Mutating a nanobody against a Staphylococcus YbgA family protein

The nanobody covered a mostly helical surface of its target, a YbgA family protein from Staphylococcus, where aromatic and other hydrophobic side chains lay among serines and glutamates. All structures and outcomes below came from a structural model, so they are plausible predictions that no experiment has checked.

Target sequence: MTQRYQIEQLWRQYKYEVLWHDQNSYNKIRETMKQNPTYGDIASLISYALTLKPTEGSIINAYDHMWGYFKKIRSSSENEFQKSLKYQFQQHKIDETYLLEFLKSMACFYNVDYIKQSSIIKNLK

Starting nanobody sequence: QVQLQESGGGLVAAGGSLRLSCAASGNISRFRFVGWYRQAPGKERELVASIFSESLTFYADSVKGRFTISRDNAKNTVYLAMASLKPEDTAVYYCAANRRILSLEDLEAGEGYDYWGQGTQVTVSS

In silico complex, binder last:
């Protein structure tokens, strides 16, 4: 396997966890991927991004991107339920783990490997 | 066909505890939602607690911090642990289960569930 392939797999695995933490870090890593980086370059940028505190906005943005993978397979009831979860999160009635556990449950149910293998879902405890 | 059977109801003094069980005749792991509902005389049936899949729990505000829902897929059983019971908790408690995700409105109303138990009485004396 090439070093580029390993770098692409690293980014694919962590992109939604980075986005969850910080949009600017997500954008910087995407741009750096175009500039022939080393594995260490990308790993360092990811590590830094994960030290940043997520905001409500960054959480909702990352959640919406991950939920987008279900657009063509989800039922209308499932979509209404997830809208209600987001609303309750915005009202501080539930925390962000509800959003992640819901995504994990849906990814497992529909066998959506891209989401199942994302770091933020795979490492959920 | 799946059948649900509640047990564990009874008479308890205020401040006491009970644990309700809901045994399923089939594989409970197939159910996306399992929930507890209650109906007091002269009132509408209301959601008490629901568990989505294996970990996401939802509680009525009136029972938060006092009641805990859990499920044991190996035993095909869902539990409702009730603590700090109040006379207002007096009701018939029903178990319900559904294989598909319901909207939040349907979940709260107890609409669209595939299976219901027959109920178990909980009476909290003052």
């Amino acid at each position: 396997m090439t070093q580029r392939y390993q770098i692409e797999q690293l980014w694919r695995q962590y992109k939604y966890e980075v986005l969850w933490h910080d949009q600017n870090s997500y954008n910087k890593i995407r741009e750096t991927m175009k500039q022939n980086p080393t594995y260490g370059d990308i790993a360092s940028l990811i590590s830094y991004a994960l030290t940043l505190k997520p905001t409500e906005g960054s959480i909702i943005n990352a959640y919406d991107h991950m939920w987008g993978y279900f657009k063509k397979i989800r039922s209308s009831s499932e979509n209404e339920f997830q809208k209600s979860l987001k609303y309750q999160f915005q009202q501080h009635k539930i925390d962000e783990t509800y959003l992640l556990e819901f995504l994990k449950s849906m990814a497992c149910f529909y066998n959506v490997d891209y989401i199942k293998q994302s770091s933020i879902i795979k490492n959920l405890k | 066909q799946v059948q649900l059977q509640e047990s564990g109801g009874g008479l308890v003094a205020a401040g006491g505890s009970l644990r309700l069980s809901c045994a399923a005749s089939g594989n409970i792991s197939r159910f996306r939602f399992v929930g507890w509902y209650r109906q007091a005389p002269g009132k509408e049936r209301e959601l008490v607690a629901s568990i989505f899949s294996e970990s996401l729990t939802f509680y009525a505000d009136s029972v938060k911090g006092r009641f805990t829902i859990s499920r044991d897929n190996a035993k095909n059983t869902v539990y409702l642990a009730m603590a700090s019971l109040k006379p207002e908790d007096t009701a018939v408690y029903y178990c319900a289960a559904n294989r598909r995700i319901l909207s939040l409105e349907d979940l709260e109303a107890g609409e669209g569930y595939d299976y219901w138990g027959q109920g178990t009485q909980v009476t909290v004396s003052s």

Residues are numbered sequentially along each chain, without an antibody numbering scheme. At the start, the binder's CDR1 touched target Phe81 and Phe109, while CDR3 lay against Glu78, Phe81 and Ser84. CDR2 spanned target Phe81, Leu85, Tyr98, Glu101, Phe102 and Ser105, with a backbone hydrogen bond from binder Thr57 to Tyr98. Every mutation was made in the binder, and each step was compared with the best design so far.

The first step was F52N in CDR2, where Phe52 had rested against target Phe102 and Ser105. It came out far behind in the prediction and was dropped. The model could no longer place the binder with confidence, probably because a small polar amide was a poor substitute for a hydrophobic partner to Phe102.

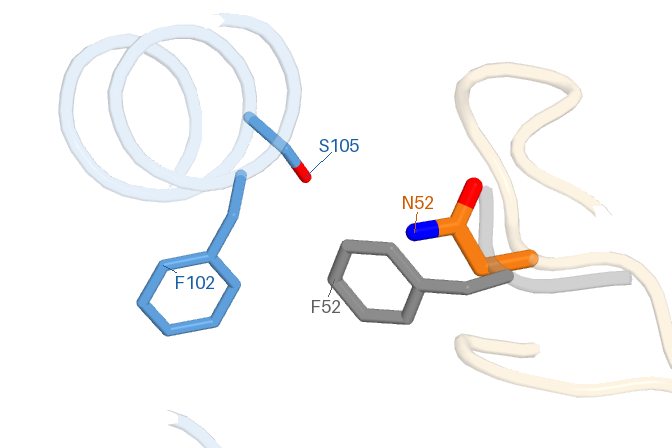
F52N overlaid on the earlier pose near Phe102 and Ser105, with the old side chain gray, the new one orange and target residues blue. Dashes in these pictures mark polar contacts in a single prediction; a bond that most other predictions lack is treated as absent in the text.

L104M changed a CDR3 leucine that had contacted target Ser84. The prediction put it ahead, and it became the best design so far. Met104 kept Ser84 and also reached Phe81, suggesting that a longer, flexible hydrophobic chain could extend to the ring more easily.

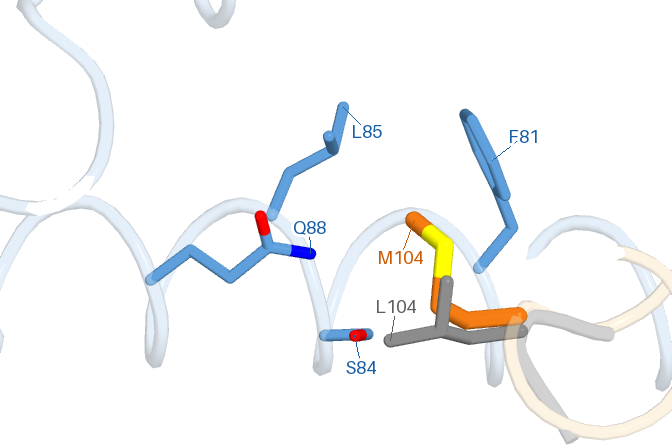
L104M with target Phe81, Ser84, Leu85 and Gln88.

The next step combined F58L, L102I and L107R. Phe58 in CDR2 had lain against target Phe81, Leu85 and Tyr98; in CDR3, Leu102 had grazed Ser77 and Phe81, and Leu107 had no lasting contact. The variant fell far behind and was discarded. No reliable pose emerged. Losing a ring among hydrophobic neighbors may have mattered, but the three effects could not be separated.

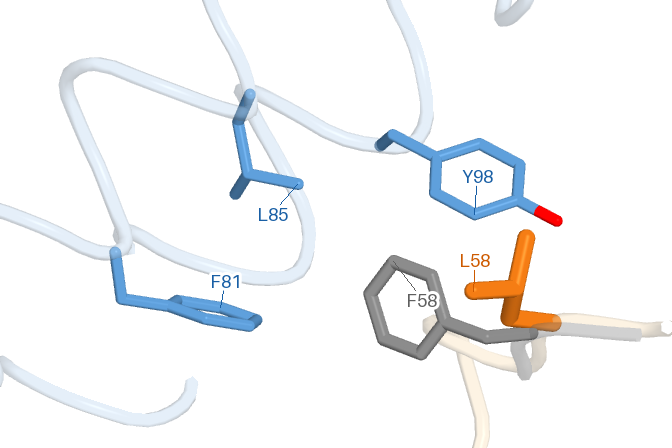
F58L overlaid on the earlier pose, with target Phe81, Leu85 and Tyr98.

L107Y altered only Leu107, which had no steady hold on the target. This came out far behind, with no dependable pose, and leucine stayed. The contacts did not explain the result, though the leucine may have helped shape CDR3.

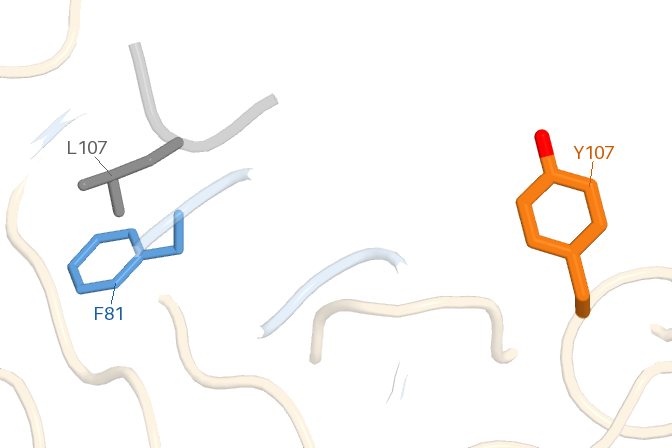
L107Y overlaid on the earlier pose near target Phe81.

In CDR1, R32N replaced an arginine that had leaned on target Phe109. The prediction came out about level, so it was not adopted. Asn32 hydrogen-bonded to target Ser105, while binder Arg100 gained a salt bridge with Glu78 and contact with Phe109. Those gains may have offset what Arg32 had supplied.

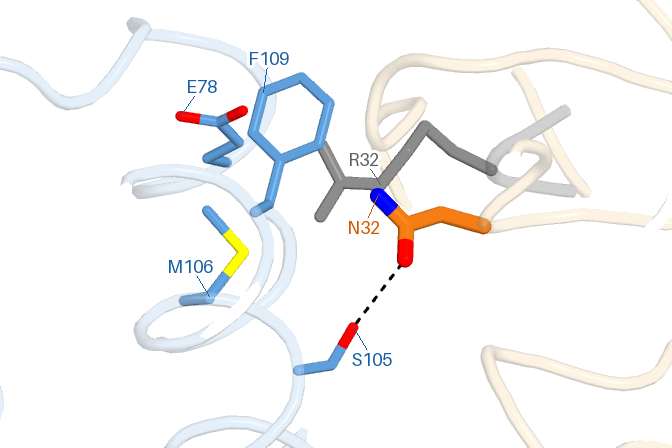
R32N with target Glu78, Ser105, Met106 and Phe109.

L56I changed the CDR2 leucine that had nestled against target Tyr98, Glu101 and Phe102. It finished far behind and was not kept. The binding pose became uncertain. Isoleucine is as large as leucine but branches nearer the backbone, so this site seemed sensitive to shape.

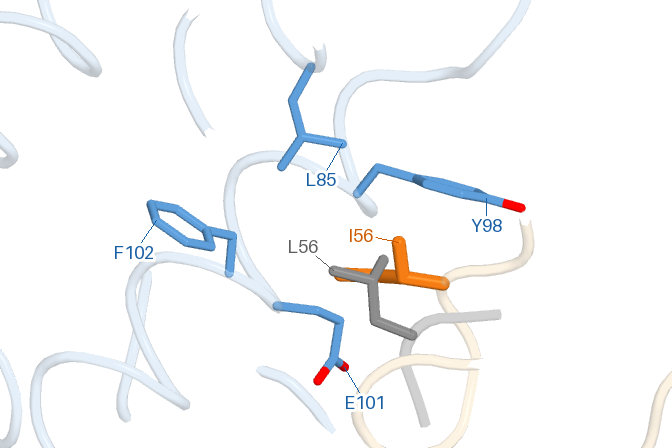
L56I with target Leu85, Tyr98, Glu101 and Phe102.

R32M, S53G and I101V came together. Arg32 had touched target Phe109, Ser53 in CDR2 had skimmed Ser105, and Ile101 in CDR3 had met Glu78, Phe81 and Met106. The set came out ahead in the prediction, and all three were carried forward. Met32 lay against Ser105, Met106 and Phe109, while Gly53 and Val101 kept their predecessors' contacts. Binder Phe52 also gained Phe81, and Arg100 gained Phe109. Broader hydrophobic packing may have helped, although no mutation could be credited alone.

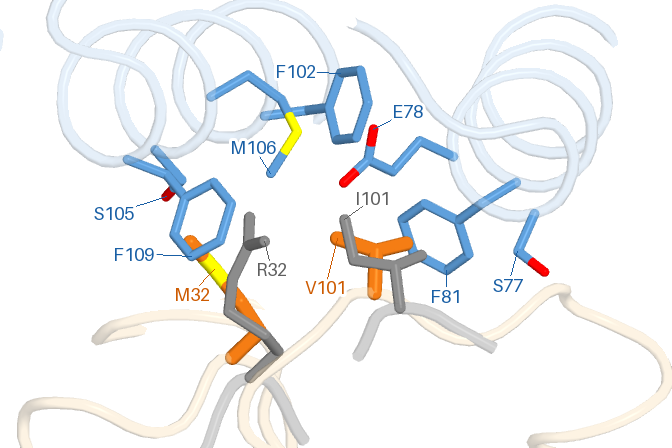
I101V and R32M with target Glu78, Phe81, Ser105, Met106 and Phe109.

R30S and S103T followed. Arg30 in CDR1 had no regular target contact, and Ser103 in CDR3 had brushed Ser77, Glu80 and Phe81. The pair moved ahead and was kept. Ser30 likewise made no steady contact, but Thr103 settled against Ser77. Its extra methyl group may have improved the fit, though an indirect effect of R30S remained possible.

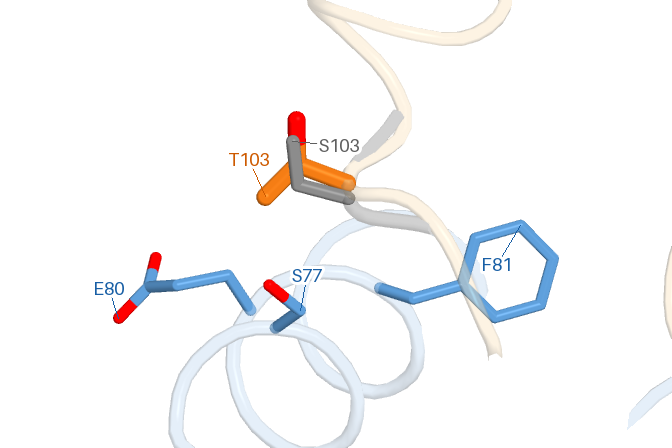
S103T with target Ser77, Glu80 and Phe81.

S55R and F58W were paired in CDR2, where Ser55 had lightly touched target Glu101 and Phe58 had contacted Phe81, Leu85 and Tyr98. The variant came out neither ahead nor behind and was set aside. Arg55 formed a salt bridge with Glu101, and Trp58 kept the packing and added a hydrogen bond to Gln88, but binder Phe52 lost Phe81. The new polar bonds may have done little more than repay the cost of displacing water.

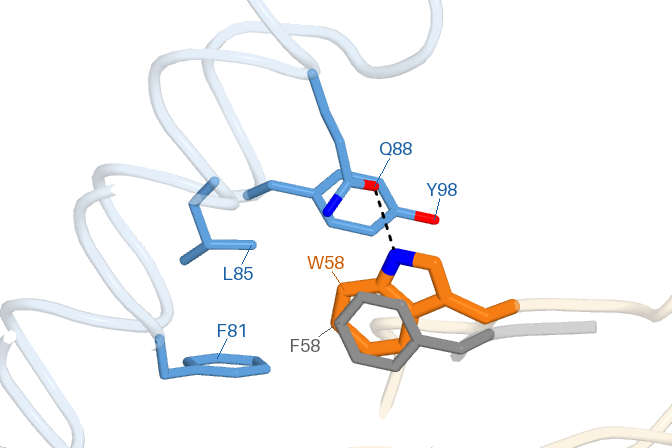
F58W with target Phe81, Leu85, Gln88 and Tyr98.

V101F put a ring where valine had sat against target Glu78, Phe81 and Met106. The prediction left it far behind, and valine remained. No convincing pose was found, perhaps because a space that accepted valine or isoleucine was too tight for phenylalanine.

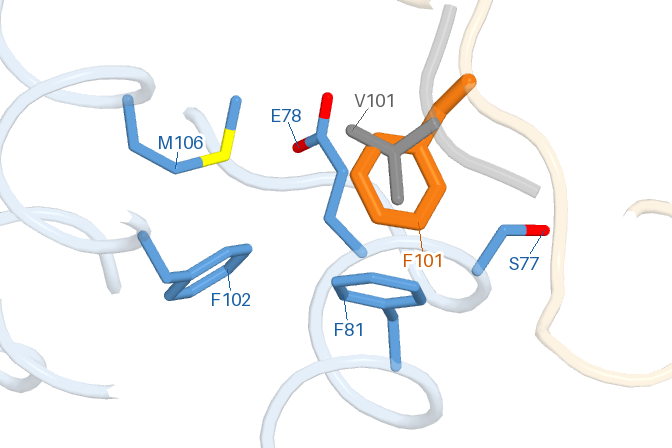
V101F with target Glu78, Phe81, Phe102 and Met106.

Another step joined F52L, V101F and L107V. Phe52 had contacted target Phe81, Phe102 and Ser105, Val101 had met Glu78, Phe81 and Met106, and Leu107 by now grazed Phe81. This too came out far behind and was dropped, with its pose unresolved. V101F alone had caused a similar setback, so the result said little about the other two mutations.

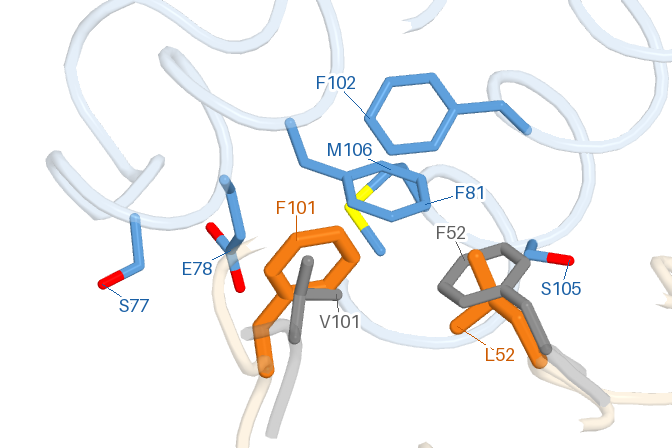
V101F and F52L with target Glu78, Phe81, Phe102, Ser105 and Met106.

L56Y, V101L and T103Q enlarged three side chains. Leu56 had rested on target Tyr98 and Glu101, Val101 on Glu78, Phe81 and Met106, and Thr103 on Ser77. The combination landed far behind and was rejected. The model gave no trustworthy placement. Crowding or mismatched shape at 56 or 101 would fit the earlier steps, but the cause was not isolated.

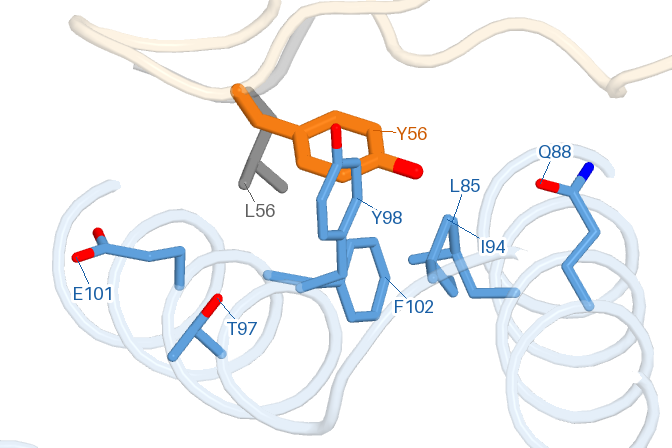
L56Y overlaid on the earlier pose, with target Tyr98, Glu101 and Phe102.

F58Y and L102W were tried together. Phe58 had pressed against target Phe81, Leu85 and Tyr98, while Leu102 had only skimmed Ser77 and Phe81. Far behind in the prediction, the pair went no further. It had no well-defined pose. A hydroxyl among hydrophobic neighbors or a bulky tryptophan in CDR3 could each have been responsible.

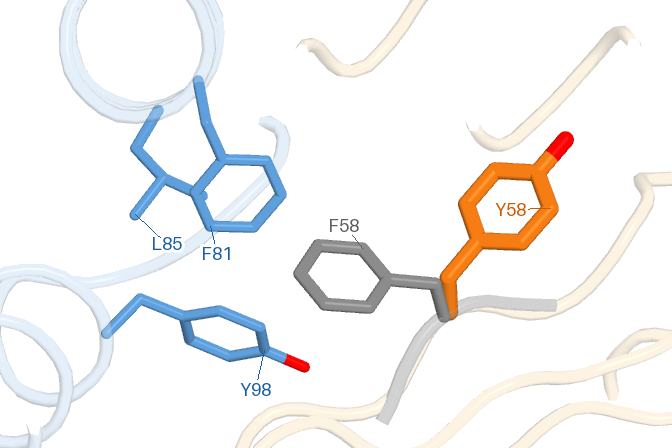
F58Y overlaid on the earlier pose, with target Phe81, Leu85 and Tyr98.

L102Q made a polar residue of the leucine that brushed target Ser77 and Phe81. It came out behind, so leucine was retained. Gln102 made the same faint contacts, but binder Phe52 lost Phe81, and Arg100 lost both its salt bridge with Glu78 and a hydrogen bond to Tyr110. Leu102 therefore seemed to help position other binder residues.

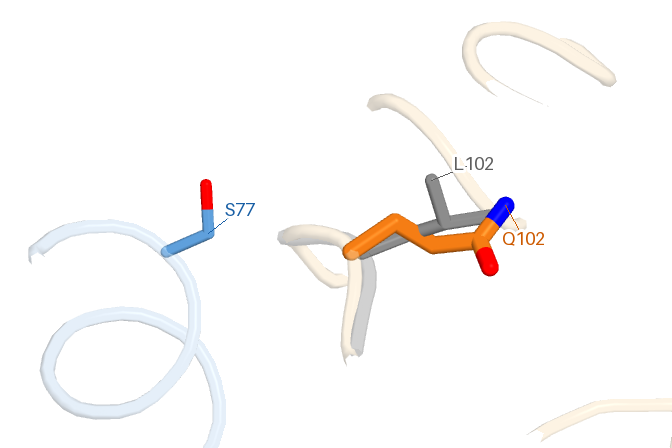
L102Q with target Ser77.

S55G and F58L shrank two CDR2 residues: Ser55, which had grazed target Glu101, and Phe58, which had covered Phe81, Leu85 and Tyr98. The result was far behind and was not taken up. Gly55 had no steady contact, Leu58 kept Phe81 and Tyr98 but missed Leu85, and binder Phe52 traded Phe81 for Met106. Leucine may have been too small for this site, though glycine could also have loosened the loop.

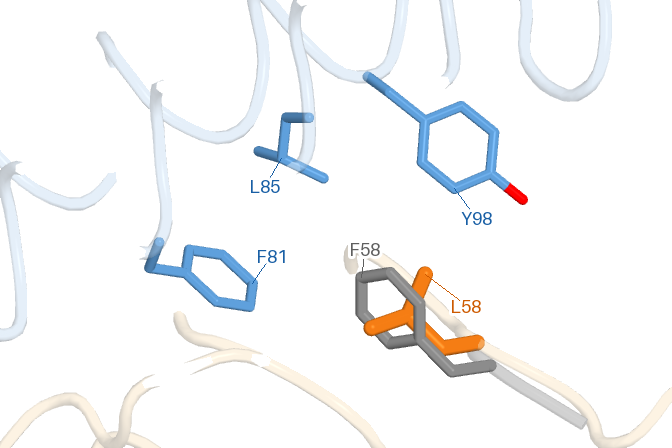
F58L with target Phe81, Leu85 and Tyr98.

F33L, V34L and F52L introduced three leucines. In CDR1, Phe33 had touched target Phe81 and Val34 had no steady contact; Phe52 had met Phe81, Phe102 and Ser105. This variant came out ahead and became the best design so far. Neither Leu33 nor Leu34 held a target contact, Leu52 kept Phe81 and Phe102, and binder Met32 shifted from Met106 toward Ser105. The contacts did not explain the gain, which may have come from repacking within the binder. In this setting, position 52 did not need a ring.

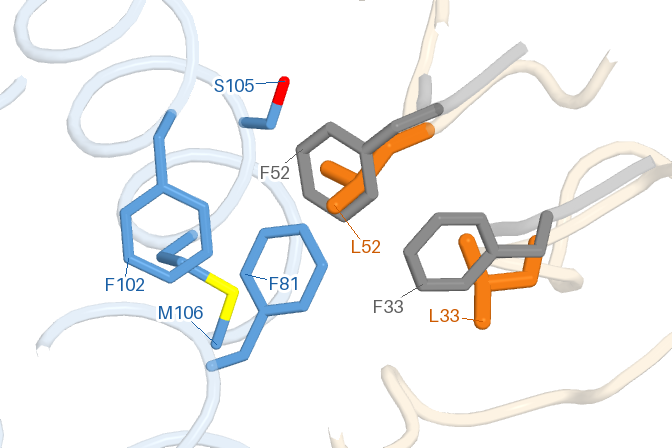
F52L and F33L with target Phe81, Phe102, Ser105 and Met106.

S55H and R100H replaced two polar contacts. Ser55 by then hydrogen-bonded to target Glu101, and Arg100 in CDR3 had its salt bridge with Glu78 and hydrogen bond to Tyr110. The prediction was essentially a tie, and neither mutation was kept. His55 only brushed Glu101, while His100 lay against Phe109. Ring packing may have compensated, or the lost bonds may have contributed little.

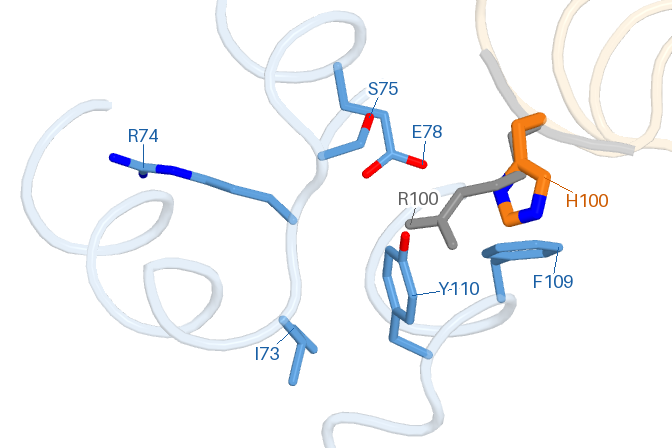
R100H with target Glu78, Phe109 and Tyr110.

L52K and M104L changed Leu52, which had contacted target Phe81 and Phe102, and Met104, which had reached Phe81, Ser84 and Leu85. They came out far behind and were discarded. The binder could not be placed reliably. A charge between two aromatic rings was probably costly, and M104L also reversed an earlier gain, so both may have contributed.

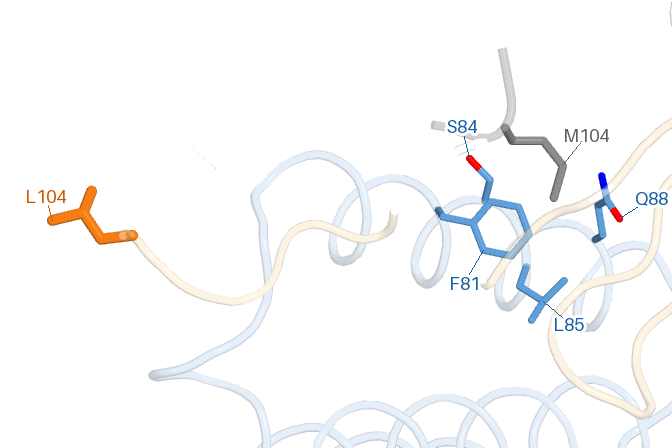
M104L overlaid on the earlier pose, with target Phe81, Ser84, Leu85 and Gln88.

The best design overall carried R30S, R32M, F33L, V34L, F52L, S53G, I101V, S103T and L104M. It came out far ahead of the start in the prediction, with a confidently modelled interface.

Final nanobody sequence: QVQLQESGGGLVAAGGSLRLSCAASGNISSFMLLGWYRQAPGKERELVASILGESLTFYADSVKGRFTISRDNAKNTVYLAMASLKPEDTAVYYCAANRRVLTMEDLEAGEGYDYWGQGTQVTVSS

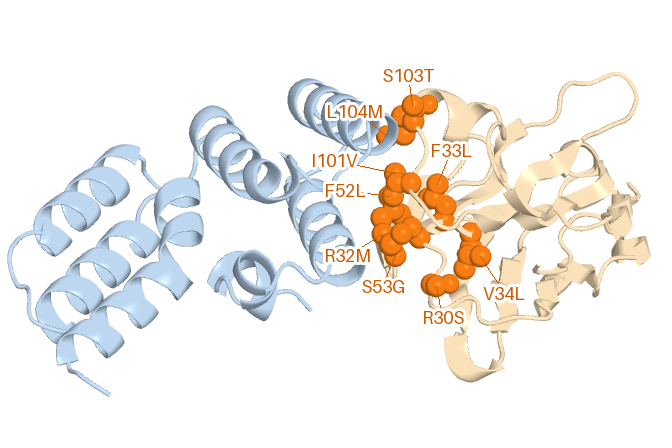
The whole final complex, with the target pale blue, the binder pale orange and side chains that differ from the start as orange spheres.

The predictions favored well-fitted hydrophobic side chains around target Phe81, Leu85, Tyr98 and Phe102. In CDR2, that meant leucine or phenylalanine at 52, leucine at 56 and phenylalanine at 58, where tryptophan was tolerated alongside S55R. In CDR3, it meant a compact residue such as valine at 101 and a flexible methionine at 104. At the edges, the best design set Met32 against target Ser105 and Phe109, Arg99 against Phe109 and Thr103 against Ser77. It also kept Thr57's backbone bond to Tyr98, while the polar bonds from binder positions 55 and 100 appeared replaceable.

The predictions argued against asparagine at binder position 52, isoleucine at 56 and phenylalanine at 101, and, less directly, against lysine at 52 and leucine at 58. They also favored leaving binder Leu102 and Leu107 in place, even though both had little contact with the target.